Q: The target is a transglutaminase-like putative cysteine protease from Actinomycetes, possibly just one domain of it.

Target sequence: MTGFVAEAELADYLGDDEVVDFRNPVVGAVVRELWARHGEGYARAAFEWVRDAVTHSMDAGDRRVTWRASDVVSQGTGLCYAKSHLLVGLLRAKGIPAGLCYQRLADGGGGFVLHGLVGVWVAEEGRWARVDPRGDKPGVLTEYSLGEERIAFAVDAAVGEVDYPTVYASGHPAVVDVLKRSSDCVVLCAGGLPGEL

Starting minibinder: MVDLSHLSPEEREKYYRGEFKELVKLQWEAALKRLKLLKEGKSVDDPEVRKARKREKAITRKLLELKKNFSPSDVRKEFAIPV

Predicted starting complex, target first:
Amino acid sequence: MTGFVAEAELADYLGDDEVVDFRNPVVGAVVRELWARHGEGYARAAFEWVRDAVTHSMDAGDRRVTWRASDVVSQGTGLCYAKSHLLVGLLRAKGIPAGLCYQRLADGGGGFVLHGLVGVWVAEEGRWARVDPRGDKPGVLTEYSLGEERIAFAVDAAVGEVDYPTVYASGHPAVVDVLKRSSDCVVLCAGGLPGEL
Amino acid sequence: MVDLSHLSPEEREKYYRGEFKELVKLQWEAALKRLKLLKEGKSVDDPEVRKARKREKAITRKLLELKKNFSPSDVRKEFAIPV
């Protein structure tokens, strides 16, 4: 979708940090495997690997709360935020500028919850596109598509849902701080998830 | 989709809801097969994993078509789709 806006210089979307720690050897091993196998198809392969090989924490029944890209690889699980952190790391590792995007979604109880996904720089078109490695659930199908969006959730503005337009170079503190202080994703998903940026 | 024009709106919704629930069960079975294979050490490129994923996607596409007959909030609530 047009209208997504960077908060920083493009080079900042290639960097590593505590959250997107793609220089960690654990992440590096995944990068090398995917690159060796797929070459020019790497970006799509990375997306599909995160979508399919990293189990969503609630689907896995895994109470651990991951937030570092390397921990997502090591533990094989993550919520939408953590899976997005890993995909950003895999893309940046091969020189593709990528960052974190968010949506505010109605939670069904009168409040909101944030969904995290990935912004990918489409250099030949000079724009950001969103991809969503969340993984499939009933009525949710995600694909690597830089043209027409194939993400987990479409926002409904009539009920206050929002596509936040900023592509963040780092995980947003409203999300990352919650993940860092949580030890149980079932408890977290039962009302502790951040509801807005 | 089957032609349901002879049914009342309530009868059509009951039919779609039943079909949706059945496909949800099949989608979970395909997803669990894929996850089991990965836990056993197979890669995402393994033919068995790819076959399970292909079935999972085919069922998910059918669910996307059926989803058009329901409000988004009904789908999220009924099937507890977490972010």

A: Nothing here is measured in a lab: the structures and every verdict on binding are computed predictions.

Q: In the binder, are Leu38 to Ala and Asp45 to Thr together neutral for binding?

A: Yes, they are predicted to be neutral, so the starting design remains the reference. Leu38, in the first helix, only grazes the target's Asp52 and Ala53, while the loop residue Asp45 forms a salt bridge with its Arg37. Neither replacement keeps a steady contact, which suggests that this bridge is dispensable.

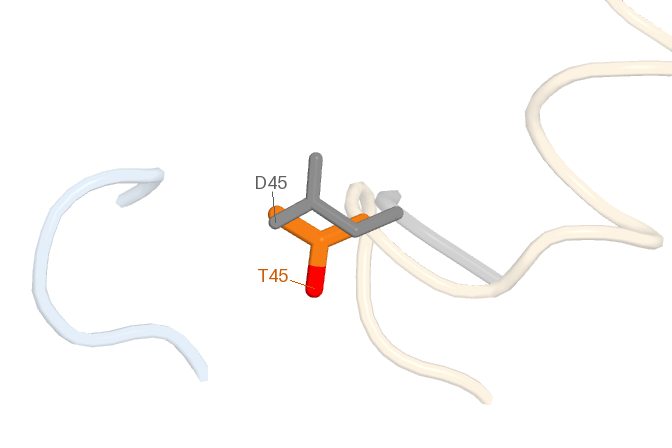
Asp45 to Thr with the old binder overlaid on the new pose, the old side chain gray and the new orange; target residues, blue in close-ups, are too distant to appear. In every panel, a dashed line is a polar contact in that particular model; the description keeps to bonds found in a majority of the models.

Q: How does a design with Leu64 to Gln and Arg76 to Ile bind compared with the reference?

A: It is predicted to bind more weakly, and no reliable bound structure emerges. In the reference, Leu64 in the second helix rests on the target's Leu141, and Arg76 in the third pairs with its Glu161. Glutamine is more polar than leucine and isoleucine cannot form a salt bridge, so either could be responsible.

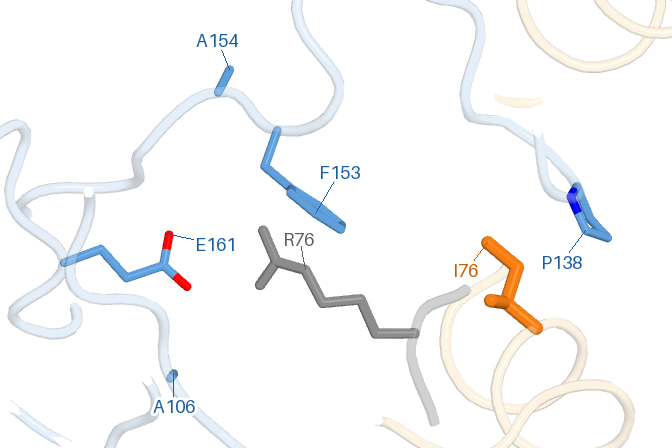
Arg76 to Ile, overlaid on the earlier pose, near target Ala106, Phe153 and Glu161.

Q: Would Gln27 to Arg with Glu56 to Lys leave binding unaffected?

A: No, predicted binding drops. Gln27, in the first helix, brushes the target loop from Asp136 to Pro138, and Glu56, in the second, lies near the like-charged Asp136. Positive charges might seem welcome there, though the target's Lys137 is also close. The model cannot place this design with confidence, so the cause stays open.

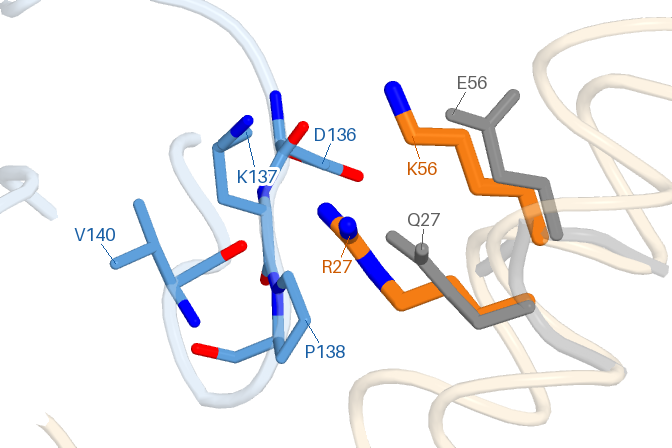
Gln27 to Arg and Glu56 to Lys, overlaid on the earlier pose, beside target Asp136, Lys137 and Pro138.

Q: Is Gln27 to Tyr a neutral change?

A: Yes, neutral in the prediction, and it is not kept. Where glutamine hardly reaches the target, tyrosine lies against Lys137 and Pro138 and hydrogen-bonds to the backbone of Asp136 and Lys137. Meanwhile the binder's Ile81 loses contact with target Val140. Added contacts do not guarantee a gain.

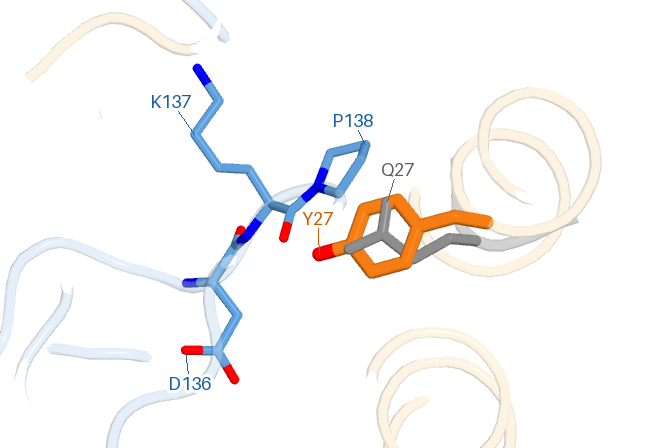
Gln27 to Tyr beside target Asp136, Lys137 and Pro138.

Q: How does the Leu64 to Thr design compare with the reference?

A: It is expected to bind about equally well. The shorter threonine gives up leucine's contact with target Leu141, apparently at little cost. That shifts suspicion for the earlier drop toward Arg76 to Ile, although glutamine at 64 could behave differently.

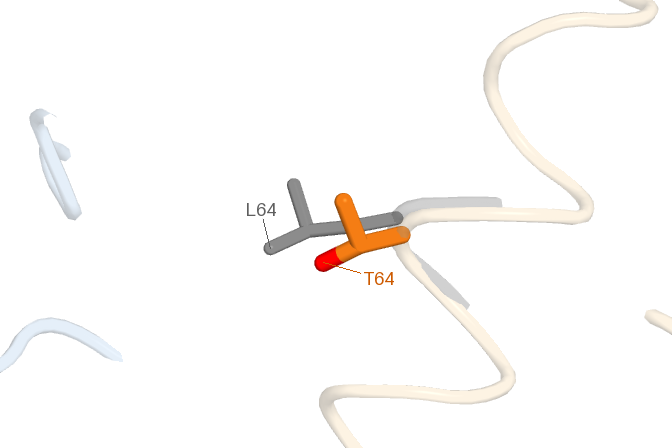
Leu64 to Thr, with the old binder overlaid on the new pose and no target residue near enough to draw.

Q: Is it true that Thr60 to Ile leaves binding unaffected?

A: Yes, predicted binding is essentially unchanged. Both residues sit against target Leu141 from the second helix, so a more hydrophobic side chain seems to add little. Elsewhere, binder Asp45 gains a hydrogen bond to target His38, and binder Lys57 loses its salt bridge to Glu143.

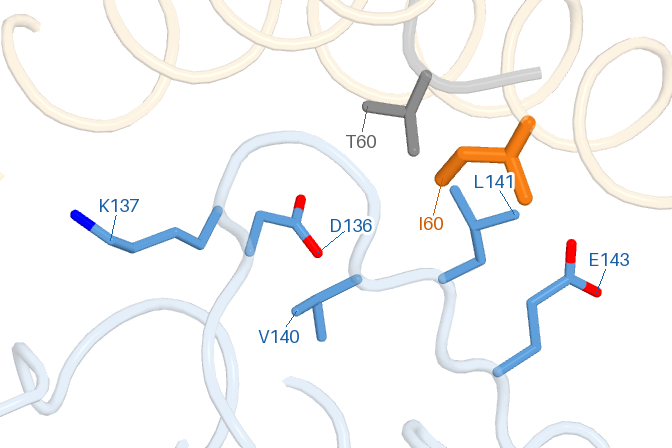
Thr60 to Ile near target Lys137, Val140 and Leu141.

Q: Are Arg34 to Trp and Val83 to Ala neutral as a pair?

A: No, they are predicted to be detrimental, leaving the binding position uncertain. Arg34, in the first helix, hydrogen-bonds to the backbone of target Asp52. Val83, the binder's last residue, nestles among target Cys80, Val113, His115 and Phe153. Tryptophan may not reproduce that bond, and alanine would fill less of the pocket; the two effects cannot be separated.

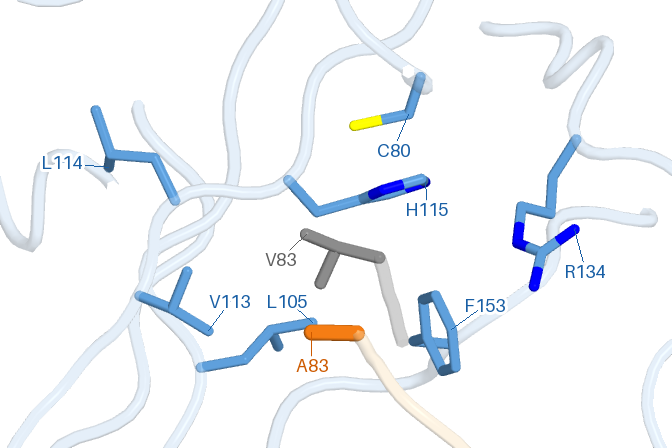
Val83 to Ala among target Cys80, Val113, His115 and Phe153.

Q: How does binding compare with Trp28 to Glu and Arg61 to His?

A: The prediction matches the reference. Trp28, in the first helix, covers target Lys137 and Pro138, whereas glutamate only skims Pro138. In the second helix, histidine settles against target Leu141, which Arg61 scarcely reaches. Either the gain offsets the loss or neither matters much.

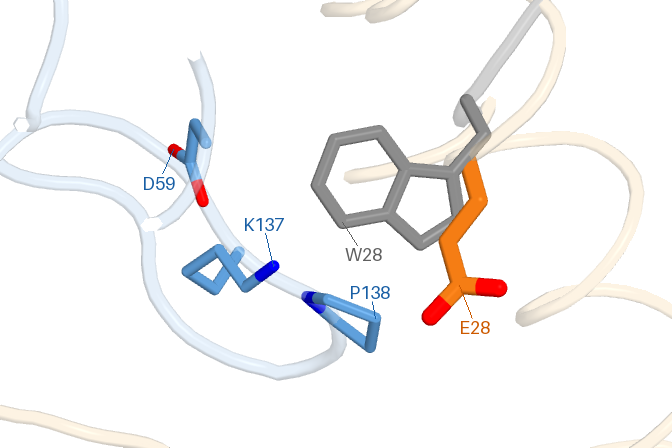
Trp28 to Glu near target Asp59, Lys137 and Pro138.

Q: Would Leu35 to Glu with Arg76 to Ile leave binding as it is?

A: No, it is expected to fall, with no dependable model of the complex. Glutamate puts a charge where Leu35, in the first helix, meets target Thr55, and isoleucine again removes the bridge to target Glu161. Two weaker designs now share Arg76 to Ile, which implicates it without isolating it.

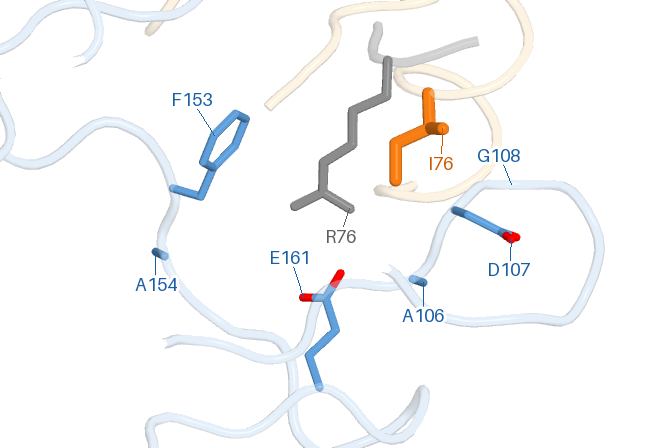
Arg76 to Ile near target Ala106, Phe153 and Glu161.

Q: Are Asp45 to Pro and Leu64 to Ile neutral together?

A: Yes, the computed effect is neutral. Proline still touches target Arg37 but cannot form aspartate's salt bridge, another sign that the bridge is optional. Isoleucine keeps leucine's contact with target Leu141 and also reaches Gly139.

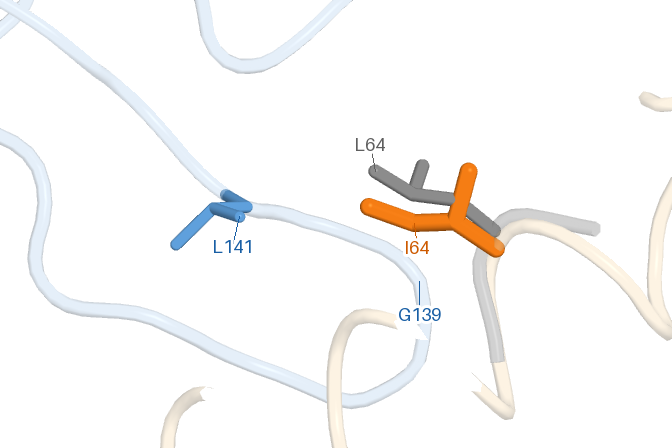
Leu64 to Ile beside target Gly139 and Leu141.

Q: How does a design with Asp45 to Ser and Glu56 to Asp fare?

A: Its predicted binding is weaker than the reference's, and its placement is unreliable. Serine removes the bridge to target Arg37, but designs with threonine or proline there tolerate that loss. Suspicion therefore falls on position 56, where aspartate keeps the negative charge near target Asp136 on a shorter side chain and is less favorable in a helix.

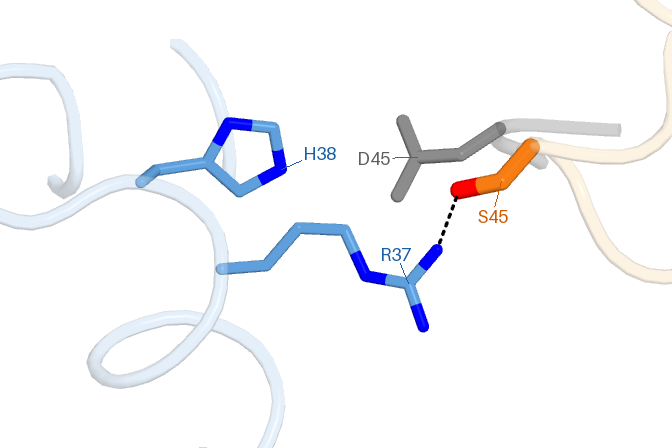
Asp45 to Ser near target Arg37 and His38.

Q: Is binding unaffected by Gln27 to Tyr combined with Thr60 to Asn?

A: No, predicted binding rises greatly, and this design becomes the reference. Tyr27 again lies on target Lys137 and Pro138 and bonds to the backbone of Asp136. Asn60 keeps threonine's contact with target Leu141 and adds hydrogen bonds to the backbone of Lys137, Gly139 and Val140. Its amide can both donate and accept, which suits a loop with exposed backbone. Since tyrosine alone is neutral, the gain probably comes from asparagine, by itself or in partnership with tyrosine.

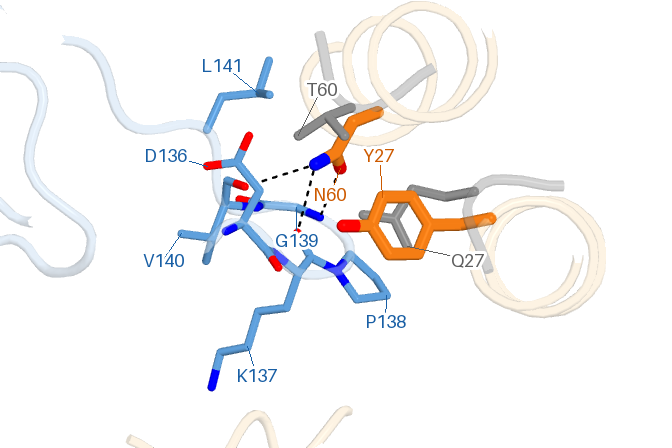
Thr60 to Asn and Gln27 to Tyr along the target loop from Asp136 to Leu141.

Q: Is Val24 to Ala a neutral change?

A: No, it is predicted to be beneficial, and it is carried forward. Alanine, in the first helix, touches target Pro138 as valine does, while binder Phe20 now reaches Pro138 and Trp28 regains target Lys137. The smaller side chain may let its neighbors close in, and alanine also favors a helix.

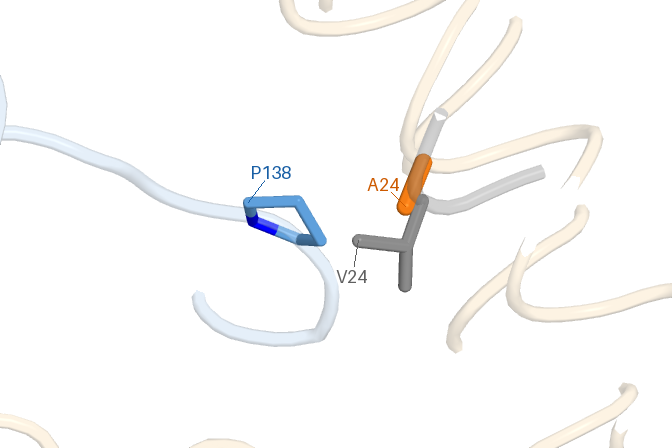
Val24 to Ala beside target Pro138.

Q: How does a design with Asp45 to Glu and Ala80 to Gly compare with this reference?

A: It is predicted to bind more tightly and becomes the reference. Glu45 trades aspartate's bridge to target Arg37 and hydrogen bond to His38 for simple contact with His38, near the like-charged Glu48, which hardly explains a gain. Position 80, in the binder's tail, only brushes target Lys137 either way. Glycine's flexibility may let the tail resettle: Pro82 gains target Leu105 and Val113, though some backbone hydrogen bonds are lost. Neither change can take the credit alone.

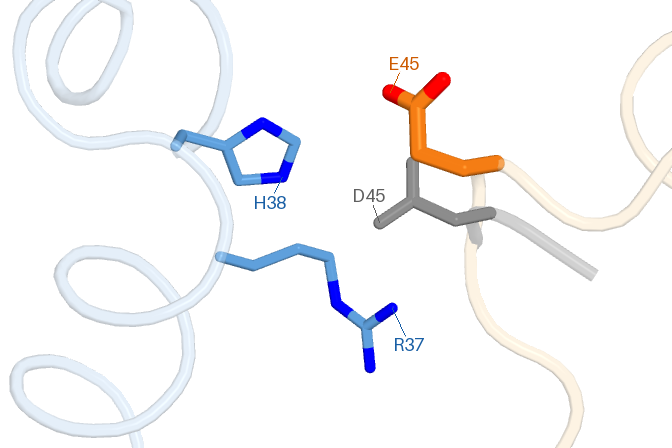
Asp45 to Glu near target Arg37 and His38.

Q: Would Phe20 to Asp leave binding unaffected?

A: No, predicted binding drops, so Phe20 stays. Its ring, in the first helix, rests on target Pro138, while aspartate makes no lasting contact. Binder Lys67 also loses its hydrogen bond to the backbone of target Gly139. Aromatic rings pack well against proline, and a short charged group is probably a poor substitute.

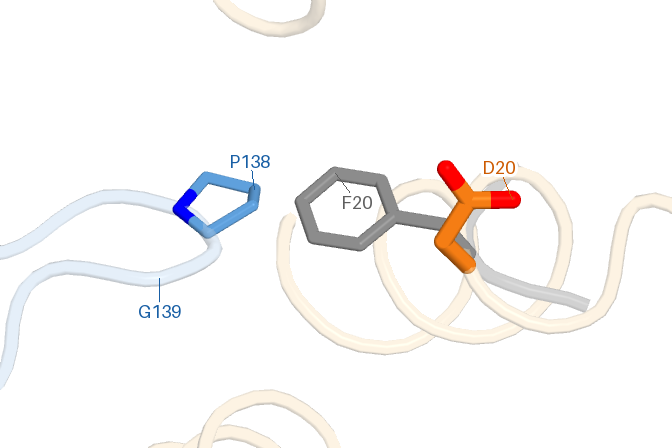
Phe20 to Asp near target Pro138 and Gly139.

Q: Are Leu63 to Ile and Leu64 to Phe neutral together?

A: Yes, the pair is predicted to be neutral and is not kept. In the second helix, isoleucine meets target Pro138 just as Leu63 does. Phenylalanine adds target Val140 to Leu64's contacts with Gly139 and Leu141, but the extra bulk brings no evident benefit.

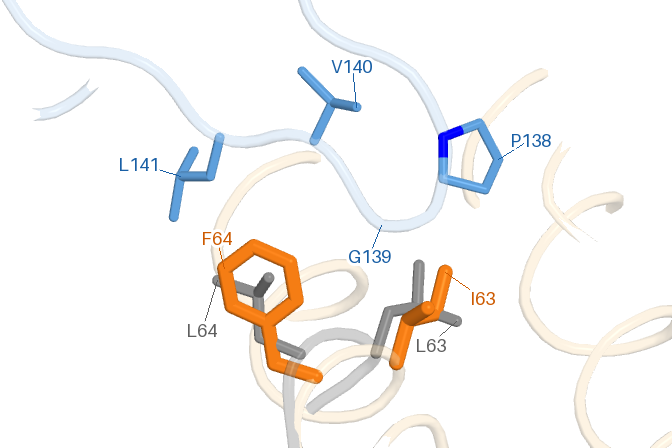
Leu64 to Phe and Leu63 to Ile beside target Pro138, Gly139, Val140 and Leu141.

Q: How does a design with Leu35 to Ile and Leu63 to Ile compare?

A: It is expected to bind more tightly than the reference, and both changes are kept. Each isoleucine retains leucine's target partner, Thr55 for position 35 and Pro138 for 63. Elsewhere, binder Val44 regains target Ala53 and Phe79 reaches Gly139, while Glu45 and Lys57 lose some packing. A subtle improvement in fit is plausible, but the contacts offer no clear explanation, and neither change appears alone.

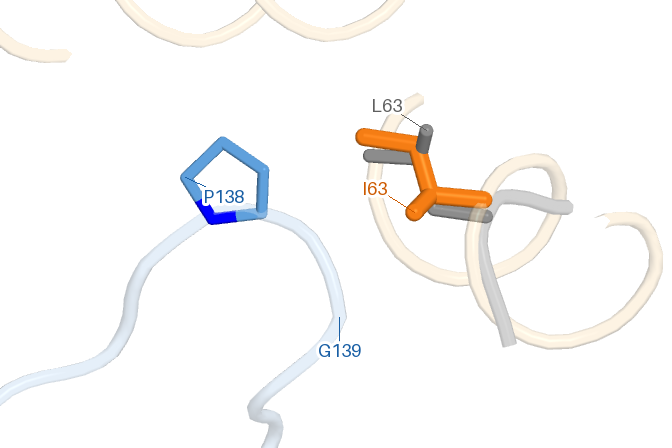
Leu63 to Ile beside target Pro138 and Gly139.

Q: Which design is best overall?

A: That last one, which has a confidently modelled interface and is predicted to bind far better than the start. It carries Val24 to Ala, Gln27 to Tyr, Leu35 to Ile, Asp45 to Glu, Thr60 to Asn, Leu63 to Ile and Ala80 to Gly.

Final sequence: MVDLSHLSPEEREKYYRGEFKELAKLYWEAALKRIKLLKEGKSVEDPEVRKARKREKAINRKILELKKNFSPSDVRKEFGIPV

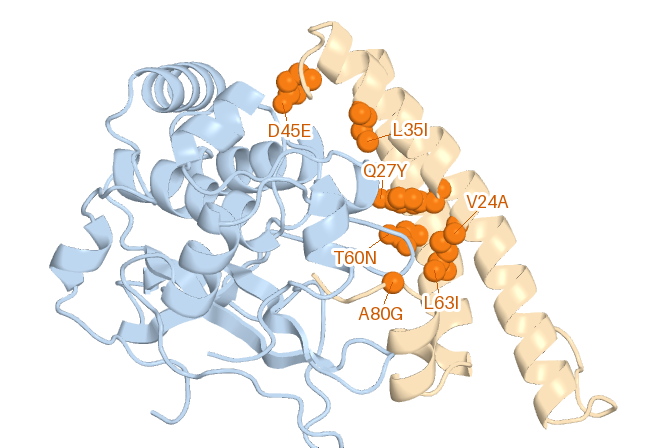
The whole final complex, with the target pale blue, the binder pale orange and side chains that differ from the start as orange spheres.

Q: What does this target want from a binder?

A: Above all, the predictions favor a close grip on its loop from Asp136 to Leu141. That means asparagine at binder position 60 to bond with the loop's backbone, paired with tyrosine at 27. Around target Pro138, they favor an aromatic ring at 20, a small alanine at 24 and a branched hydrophobic residue at 63.

The favored design also tucks its Pro82 and Val83 against target Val113 and nearby hydrophobic residues, after a flexible Gly80. It sets Ile35 on target Thr55, bonds Arg34 to the backbone of Asp52 and pairs Arg76 with Glu161, though none of these positions is changed in isolation. Positions 45 and 64 accept varied side chains.

The clearest thing to avoid is aspartate at 20. Isoleucine at 76, lysine or aspartate at 56, arginine at 27, tryptophan at 34, glutamate at 35 and alanine at 83 also call for caution, although each appears only in paired changes predicted to weaken binding.